The target is a bacterial BolA-like protein: MEFQPLVELIQSNIEDAKVQITDLTGTQNHLGLLVVSDVFSGKMLIAQHQIIMDILKEKLKEEIHAVQIKTLTHEQAKSQGINI

We start from this antibody Fv, with VH and VL each numbered sequentially: VH: QVQLVQSGAEVKKPGASVKVSCKASGYTFTGAFMNWMRQAPGQGLEWMGWIFIFNGHTTYADKFQGRVTFTLDTSISTAYMELSRLRSDDTAVYYCARTLDWFPSPEETEIWGQGTLVTVSS VL: DVVMTQSPLSLPVTLGQPASISCRSSQSLQAGIAWSFLHWYLQKPGQSPQLLIYEVSNRASGVPDRFSGSGSGTDFTLKISRVEAEDVGVYYCMQQVQIPYTFGQGTKLEIK

The predicted pose of the binder on its target:
Amino acid sequence: MEFQPLVELIQSNIEDAKVQITDLTGTQNHLGLLVVSDVFSGKMLIAQHQIIMDILKEKLKEEIHAVQIKTLTHEQAKSQGINI
Amino acid sequence: QVQLVQSGAEVKKPGASVKVSCKASGYTFTGAFMNWMRQAPGQGLEWMGWIFIFNGHTTYADKFQGRVTFTLDTSISTAYMELSRLRSDDTAVYYCARTLDWFPSPEETEIWGQGTLVTVSS
Amino acid sequence: DVVMTQSPLSLPVTLGQPASISCRSSQSLQAGIAWSFLHWYLQKPGQSPQLLIYEVSNRASGVPDRFSGSGSGTDFTLKISRVEAEDVGVYYCMQQVQIPYTFGQGTKLEIK
């Protein structure tokens, strides 16, 4: 499975998103998703993750077996030394 | 508030199967992983696998592959673990634990059930 | 399998004194830039385990600030700045970098 289409899918739905995808198991269908965007500001974590889940809904029915999601604002990413 | 309540203790003979339930209350049963662990008497913790609640996909530790099955009944917010062909060394307390993702967040607490003792003896 | 080795396995501590628990993994617990797969749990007597520290150094909700975690790569430490009676139990480190996920052997903390 190619990760670039997933990056583009997320970015097409979230304008300022910076995305990194990690294959957590080597099977390419169990993914760690780091998404950095100010769309998450002021939201509870479950709401932030639901934004990503809604975007990936169709992929999760077929191609992706599981996702683990980490959401940060741009300020949070900077403060954690994450430069993507 | 959010709780995982497991079914009661069981005594089984070798060769039998056991099915432990884990009922979630206080939240919507979606977008999370249900993990299963066990702990033999006086021993440490052992991870058995997980089920991704959104789509029902399972991952099992190789040690249990072929003997364990995780299932969901989302209509009653309940997860199940069934372990077959029981042996005496399967005697343990079995735990379910729910996370929103693989890593707990600062805004949510990882939640464990109270444990279910399964004793396998002849 | 990733082997998680804790030391000490038994830790008697005087109330109000600091405590420190070491955890070493057989391989790096870092995955990509954003993922550090080391967590700490406490199992109090007669209770199920509860998460204390996730991703090396982040306290779970409701965990007092006397608990702190540190480390990187393969070497990690949990510290309790002032041990209280409620801290009695068995502490486990856990990795989620590779299936099967594995726990350390446990460190039993008790008041002497």

Every structure and effect on binding here is predicted by computation rather than measured.

Our first trial is VH E108D, in CDR-H3. After this replacement, the binder is predicted to hold the target about as tightly as its parent, the best design so far. Glutamate grazes the target's helical I46, while the shorter aspartate rests against neighbouring L45 with the same charge. We keep the parent.

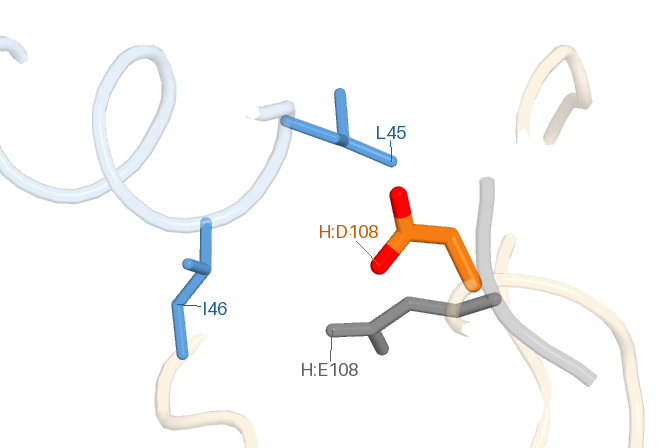
VH E108D beside target L45 and I46, with the old side chain gray, the new one orange and target residues blue. The close-ups each come from a single predicted structure, whose polar contacts are dashed; some don't hold up in repeat predictions, and the text doesn't count them.

Next comes VH W50S/W102H, which does essentially nothing to predicted binding. Serine in CDR-H2 gives up contacts with target H30 and A66, and histidine in CDR-H3 trades target L24 and H30 for Q68. These two tryptophans seem dispensable, but with nothing gained, the parent stays.

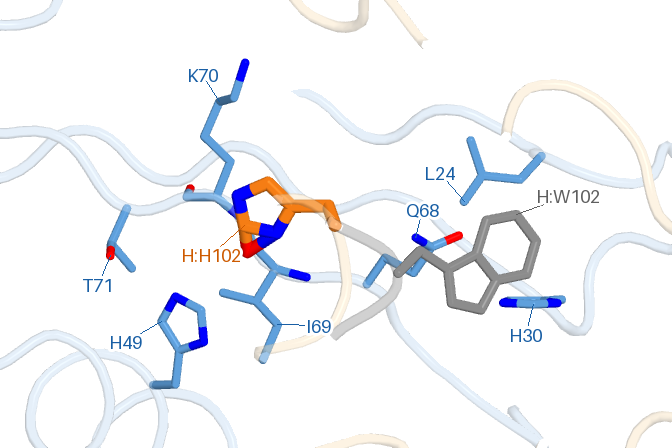
VH W102H among target L24, H30, H49 and Q68.

The sequence containing VH F103K is expected to bind more loosely. This CDR-H3 phenylalanine only brushes target Q68, and the lysine variant cannot be placed reliably on the target, so the contacts leave the loss unexplained.

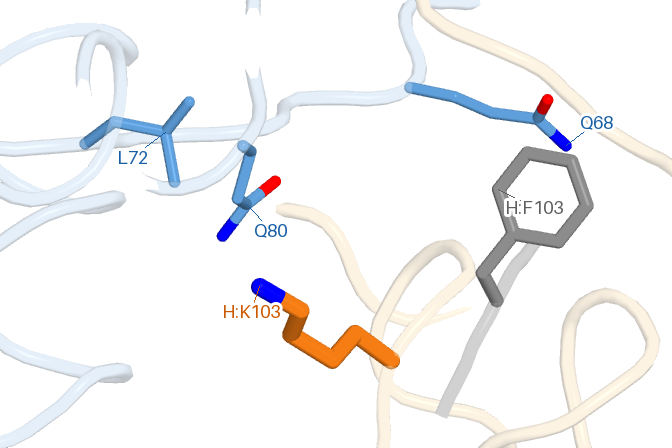
VH F103K with target Q68, L72 and Q80.

If we make VH F52S with VL Y101S, the prediction is that the antibody will bind less strongly. In the parent, the phenylalanine lies against target A66 and the tyrosine just reaches target H30. Losing aromatic bulk may hurt, but we have no dependable structure of the variant and cannot separate the two replacements.

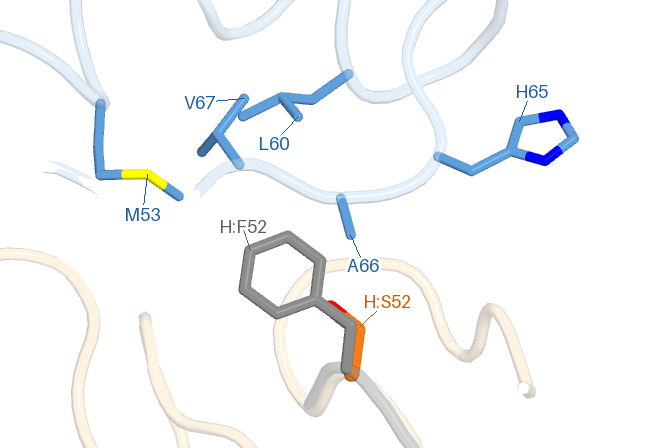
VH F52S laid onto the parent's pose, near target M53, L60, A66 and V67.

Now take VH F103H with VL I99Y. In this model, the pair appears to leave the binder better at binding the target. In CDR-L3, isoleucine hardly reaches target T25, whereas tyrosine sits against it and hydrogen bonds to target H30. The histidine meets target L45, and nearby VH Y27 and F29 pick up target I46. Either replacement could be responsible, and both go forward.

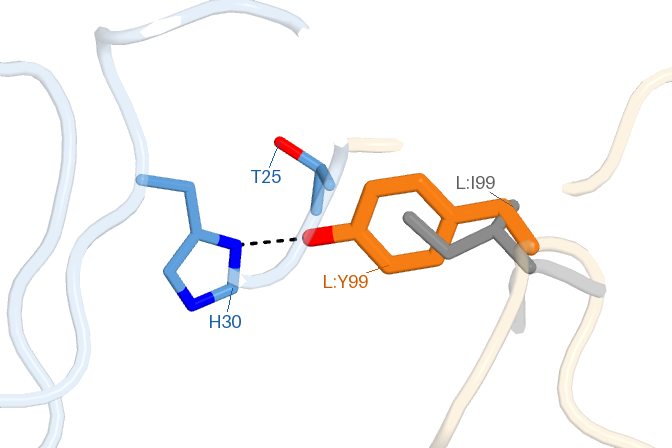
VL I99Y with target T25 and H30.

Against this parent, the VH F29Y variant wins on predicted affinity. The CDR-H1 phenylalanine already touches I46 and H49 on a target helix. Tyrosine keeps those contacts, extends to target Q50 and M53, and hydrogen bonds to the backbone of target H49. The hydroxyl plausibly helps seat the ring along the helix, and we keep it.

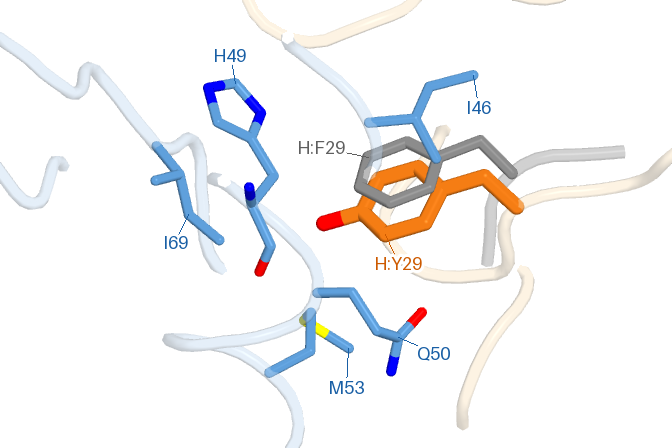
VH F29Y with target I46, H49, Q50 and M53.

After VH F33L/N55P, the modelled binder holds the target more loosely than the parent does. Leucine loses the ring's contacts with target strand residues H30, A66, V67 and Q68. Proline touches target L60 and K61 but, having no donor, cannot reproduce asparagine's hydrogen bonds to the target backbone at L60 and H65. Both losses could matter, and we drop the pair.

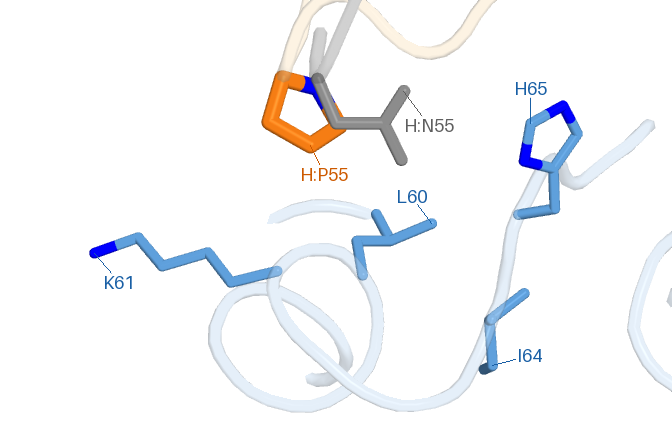
VH N55P with target L60, K61, I64 and H65.

What VH T30L/H57G does to computed binding is reduce it. Threonine only skims target M53, and leucine finds no lasting partner. Glycine removes the CDR-H2 ring lying against target H65, a plausible cost that new contacts from VH W50 and N55 apparently fail to repay. The parent stands.

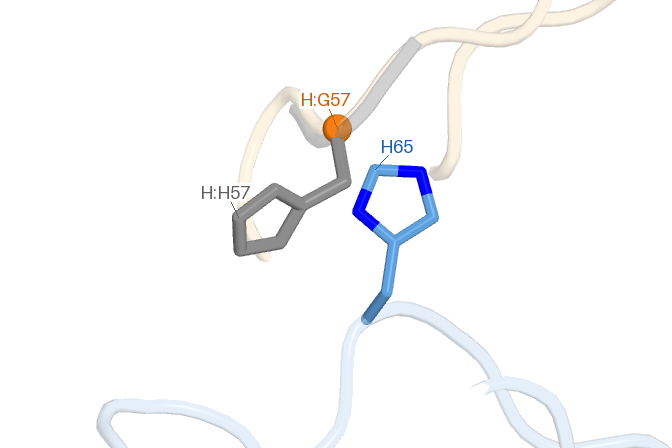
VH H57G beside target H65.

The sequence containing VH P104G is predicted to bind more tightly. Proline has no stable target contact, glycine merely grazes target L45, and VH Y29 loses its hydrogen bond, so contacts do not explain the gain. Perhaps glycine lets CDR-H3 adopt a shape that proline forbids. It joins the parent.

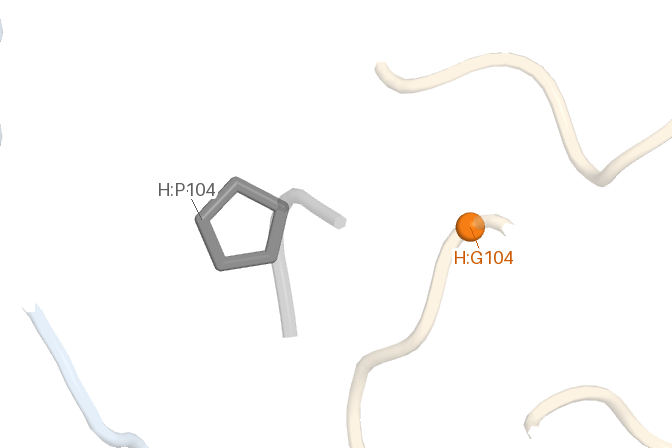
VH P104G, with the parent laid onto the variant's pose and no target residue close enough to draw.

If we introduce VH F33Y, the binder is expected to bind less strongly. Tyrosine keeps target A66 and adds a hydrogen bond to the backbone of target V67, but loses target H30 and Q68. In this setting the bond seems not to compensate for the packing, so phenylalanine stays.

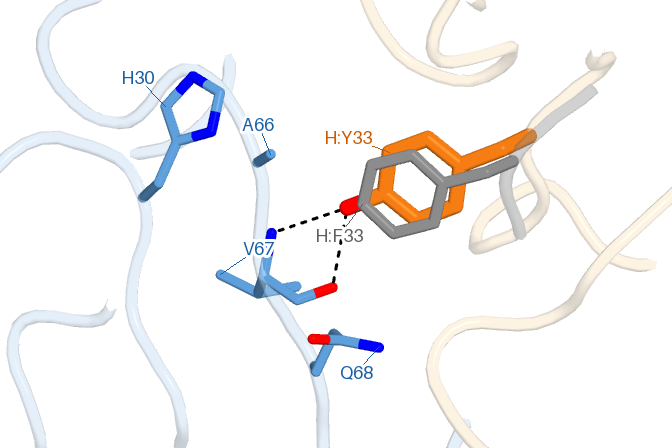
VH F33Y with target H30, A66, V67 and Q68.

In this model, VH G56R with VL A31K appears to make a better binder. Like the glycine before it, arginine has no consistent target contact. In CDR-L1, alanine skims target T22 and L24, while the longer lysine settles against L24. VH N55 also gains a hydrogen bond to the backbone of target I64. We cannot divide the credit, and both replacements carry forward.

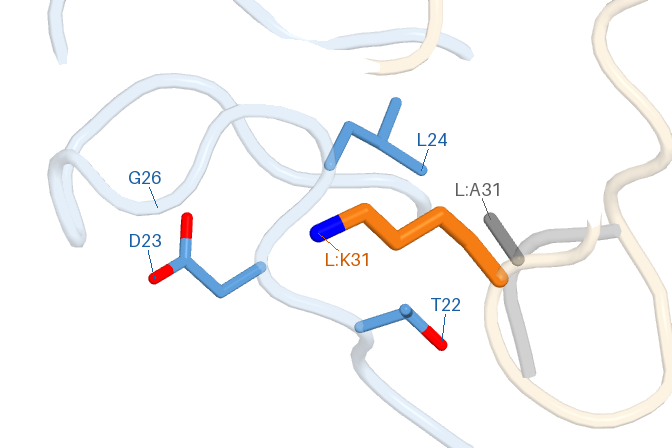
VL A31K with target T22, D23, L24 and G26.

Against the parent, VL A34V ties on predicted affinity. Alanine's backbone hydrogen bond to target K70 gives way to valine packing against target L34, K70 and I82. It looks like an even exchange, and we retain alanine.

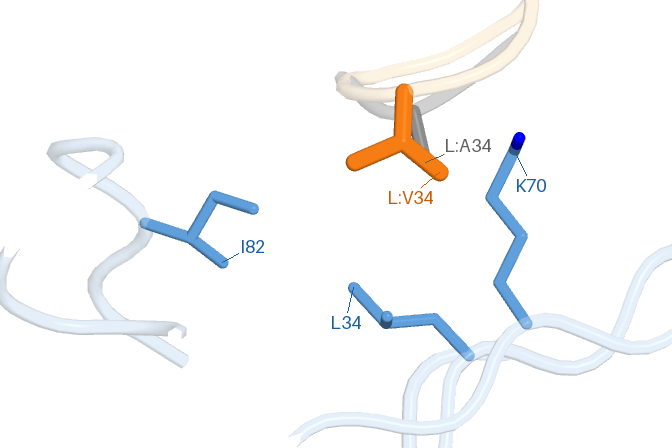
VL A34V with target L34, K70 and I82.

After VH Y29L/F52I, the binder's predicted hold is far looser than the parent's. Leucine loses tyrosine's whole stretch of target helix, from I46 to M53. Isoleucine keeps target A66 but loses M53, L60 and V67. The smaller aliphatic side chains apparently cannot span what the rings cover, and we take neither.

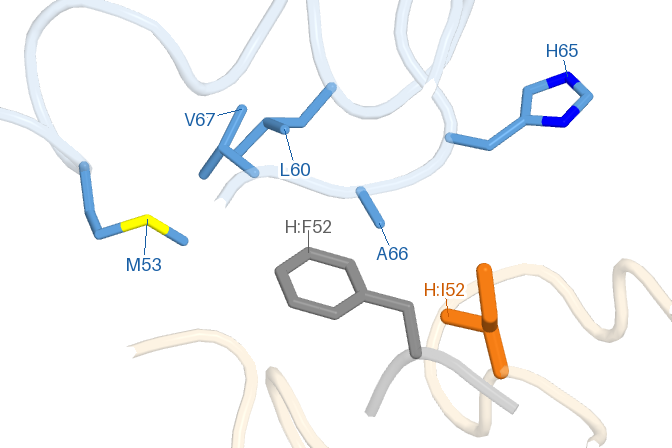
VH F52I with target M53, L60, A66 and V67.

VL E55Q, in CDR-L2, does essentially nothing to modelled binding. The salt bridge with target K70 becomes a hydrogen bond, suggesting that a neutral polar partner is enough here. Glutamate remains.

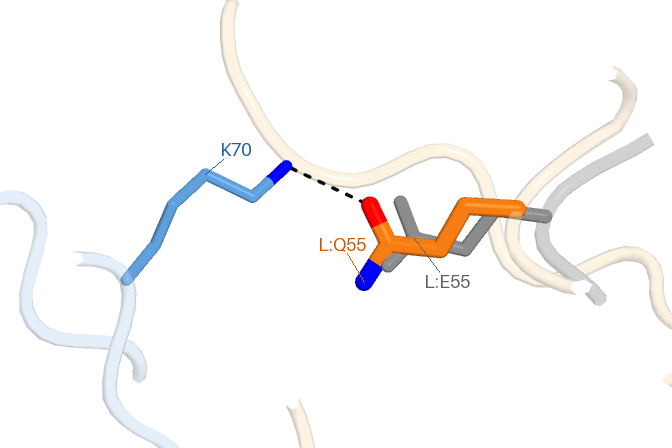
VL E55Q beside target K70.

The sequence containing VH Y29F and VL W35V is predicted to bind far more loosely. The CDR-L1 tryptophan spreads over the target's strands, touching T22, G32, L33 and Q68 through K70, plus L24 in a loop. Valine holds none of these, and the phenylalanine loses the target helix. We already know tyrosine is preferred at VH 29, so the tryptophan cannot take all the blame. We keep the parent.

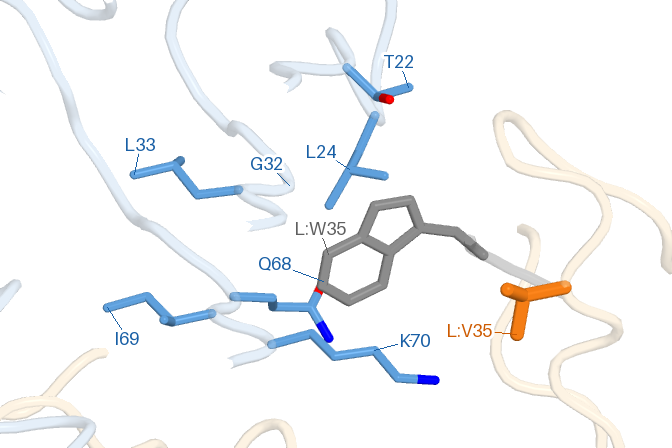
VL W35V with target T22, L24, G32, L33 and Q68 through K70.

If we make VH W102G/H103Y, the antibody is expected to bind more strongly. Glycine gives up tryptophan's contact with target H49, while tyrosine reaches target L72, where histidine had no regular partner. Nearby, VH L100 gains target L45, VH E108 gains target I46, and VH D101 hydrogen bonds to target Q68. CDR-H3 may be resettling as a whole, and the pair goes forward.

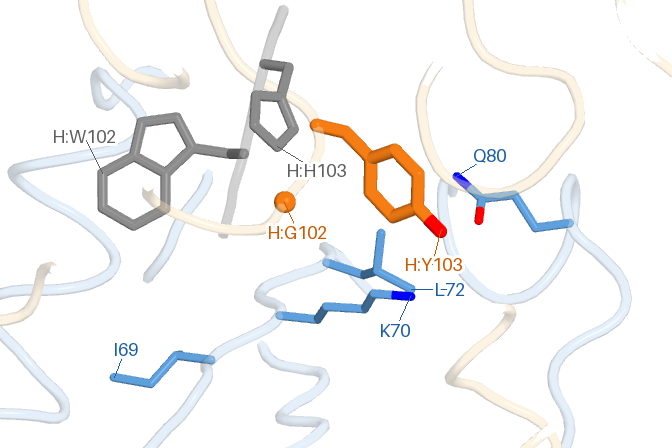
VH W102G/H103Y near target I69, K70, L72 and Q80, with the parent laid onto the variant's pose.

In this model, VH F33Y/F54Y/D101V with VL S36K appears to leave the binder better at binding. Valine exchanges aspartate's bond to target Q68 for packing against target H49, V67 and I69, and its backbone hydrogen bonds to that of I69. A hydrophobic, beta-branched residue plausibly suits such pairing with a strand. VH Y54 keeps target M53 and L60 but loses K57, VL 36 stays out of contact, and VH Y29 retains only target I46.

VH Y33 again bonds to the backbone of target V67. That replacement hurt on its own earlier, so either its setting has changed or its companions outweigh it. All four enter the parent.

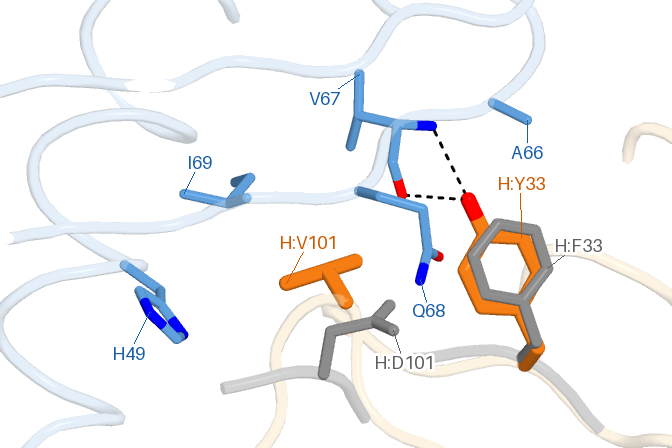
VH F33Y/D101V near target H49 and A66 through I69, with the parent laid onto the variant's pose.

Against that parent, VH Y33L/F52I loses heavily on predicted affinity. Leucine lets go of target A66 and V67, and isoleucine keeps A66 while losing target M53 and V67. The hydrogen bonds from VH V101 to target I69, and from VH N55 to target L60 and I64, vanish too. Together, the rings may position their neighbours against the target backbone. We discard the pair.

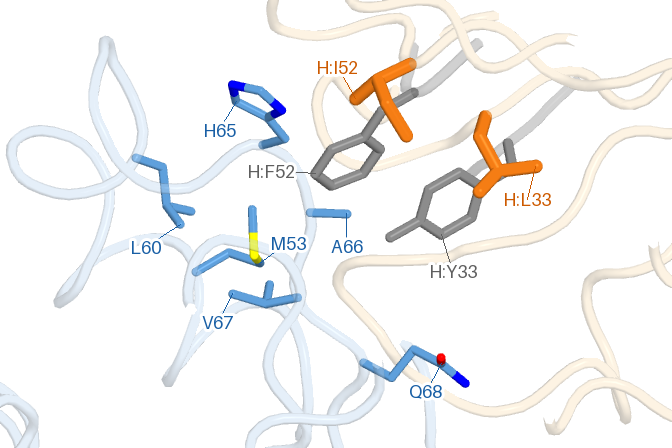
VH Y33L/F52I with target M53, L60 and H65 through Q68.

The best design is therefore the one from the four-replacement trial, predicted to bind far better than our starting antibody: VH: QVQLVQSGAEVKKPGASVKVSCKASGYTYTGAYMNWMRQAPGQGLEWMGWIFIYNRHTTYADKFQGRVTFTLDTSISTAYMELSRLRSDDTAVYYCARTLVGYGSPEETEIWGQGTLVTVSS VL: DVVMTQSPLSLPVTLGQPASISCRSSQSLQKGIAWKFLHWYLQKPGQSPQLLIYEVSNRASGVPDRFSGSGSGTDFTLKISRVEAEDVGVYYCMQQVQYPYTFGQGTKLEIK

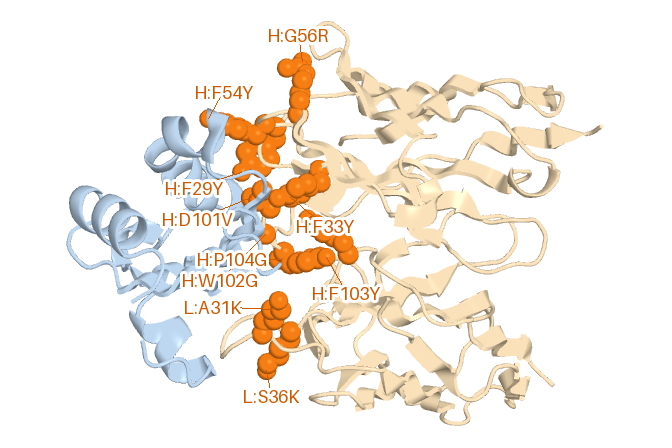
The final complex, with the target pale blue, the binder pale orange and side chains that differ from the start as orange spheres.

So what does this target want? The predictions favor aromatic rings at VH 33 and 52 over target A66 and V67, tyrosine at VH 29 by target I46, and tryptophan at VL 35 across the strands. They also favor hydrogen bonds to the target's backbone, from the side chain of VH N55 and the main chain of VH V101. VH H57 against target H65 and VL Y99 against target T25 and H30 extend the interface, though most of these preferences come from grouped replacements.

In CDR-H3, the predictions favor glycine at VH 104, and glycine with tyrosine at VH 102 and 103. Opposite target K70, either glutamate or glutamine serves at VL 55. They argue against lysine at VH 103, against combinations that strip out VH N55 or H57, and above all against shrinking the rings that carry the interface, even to side chains that remain hydrophobic.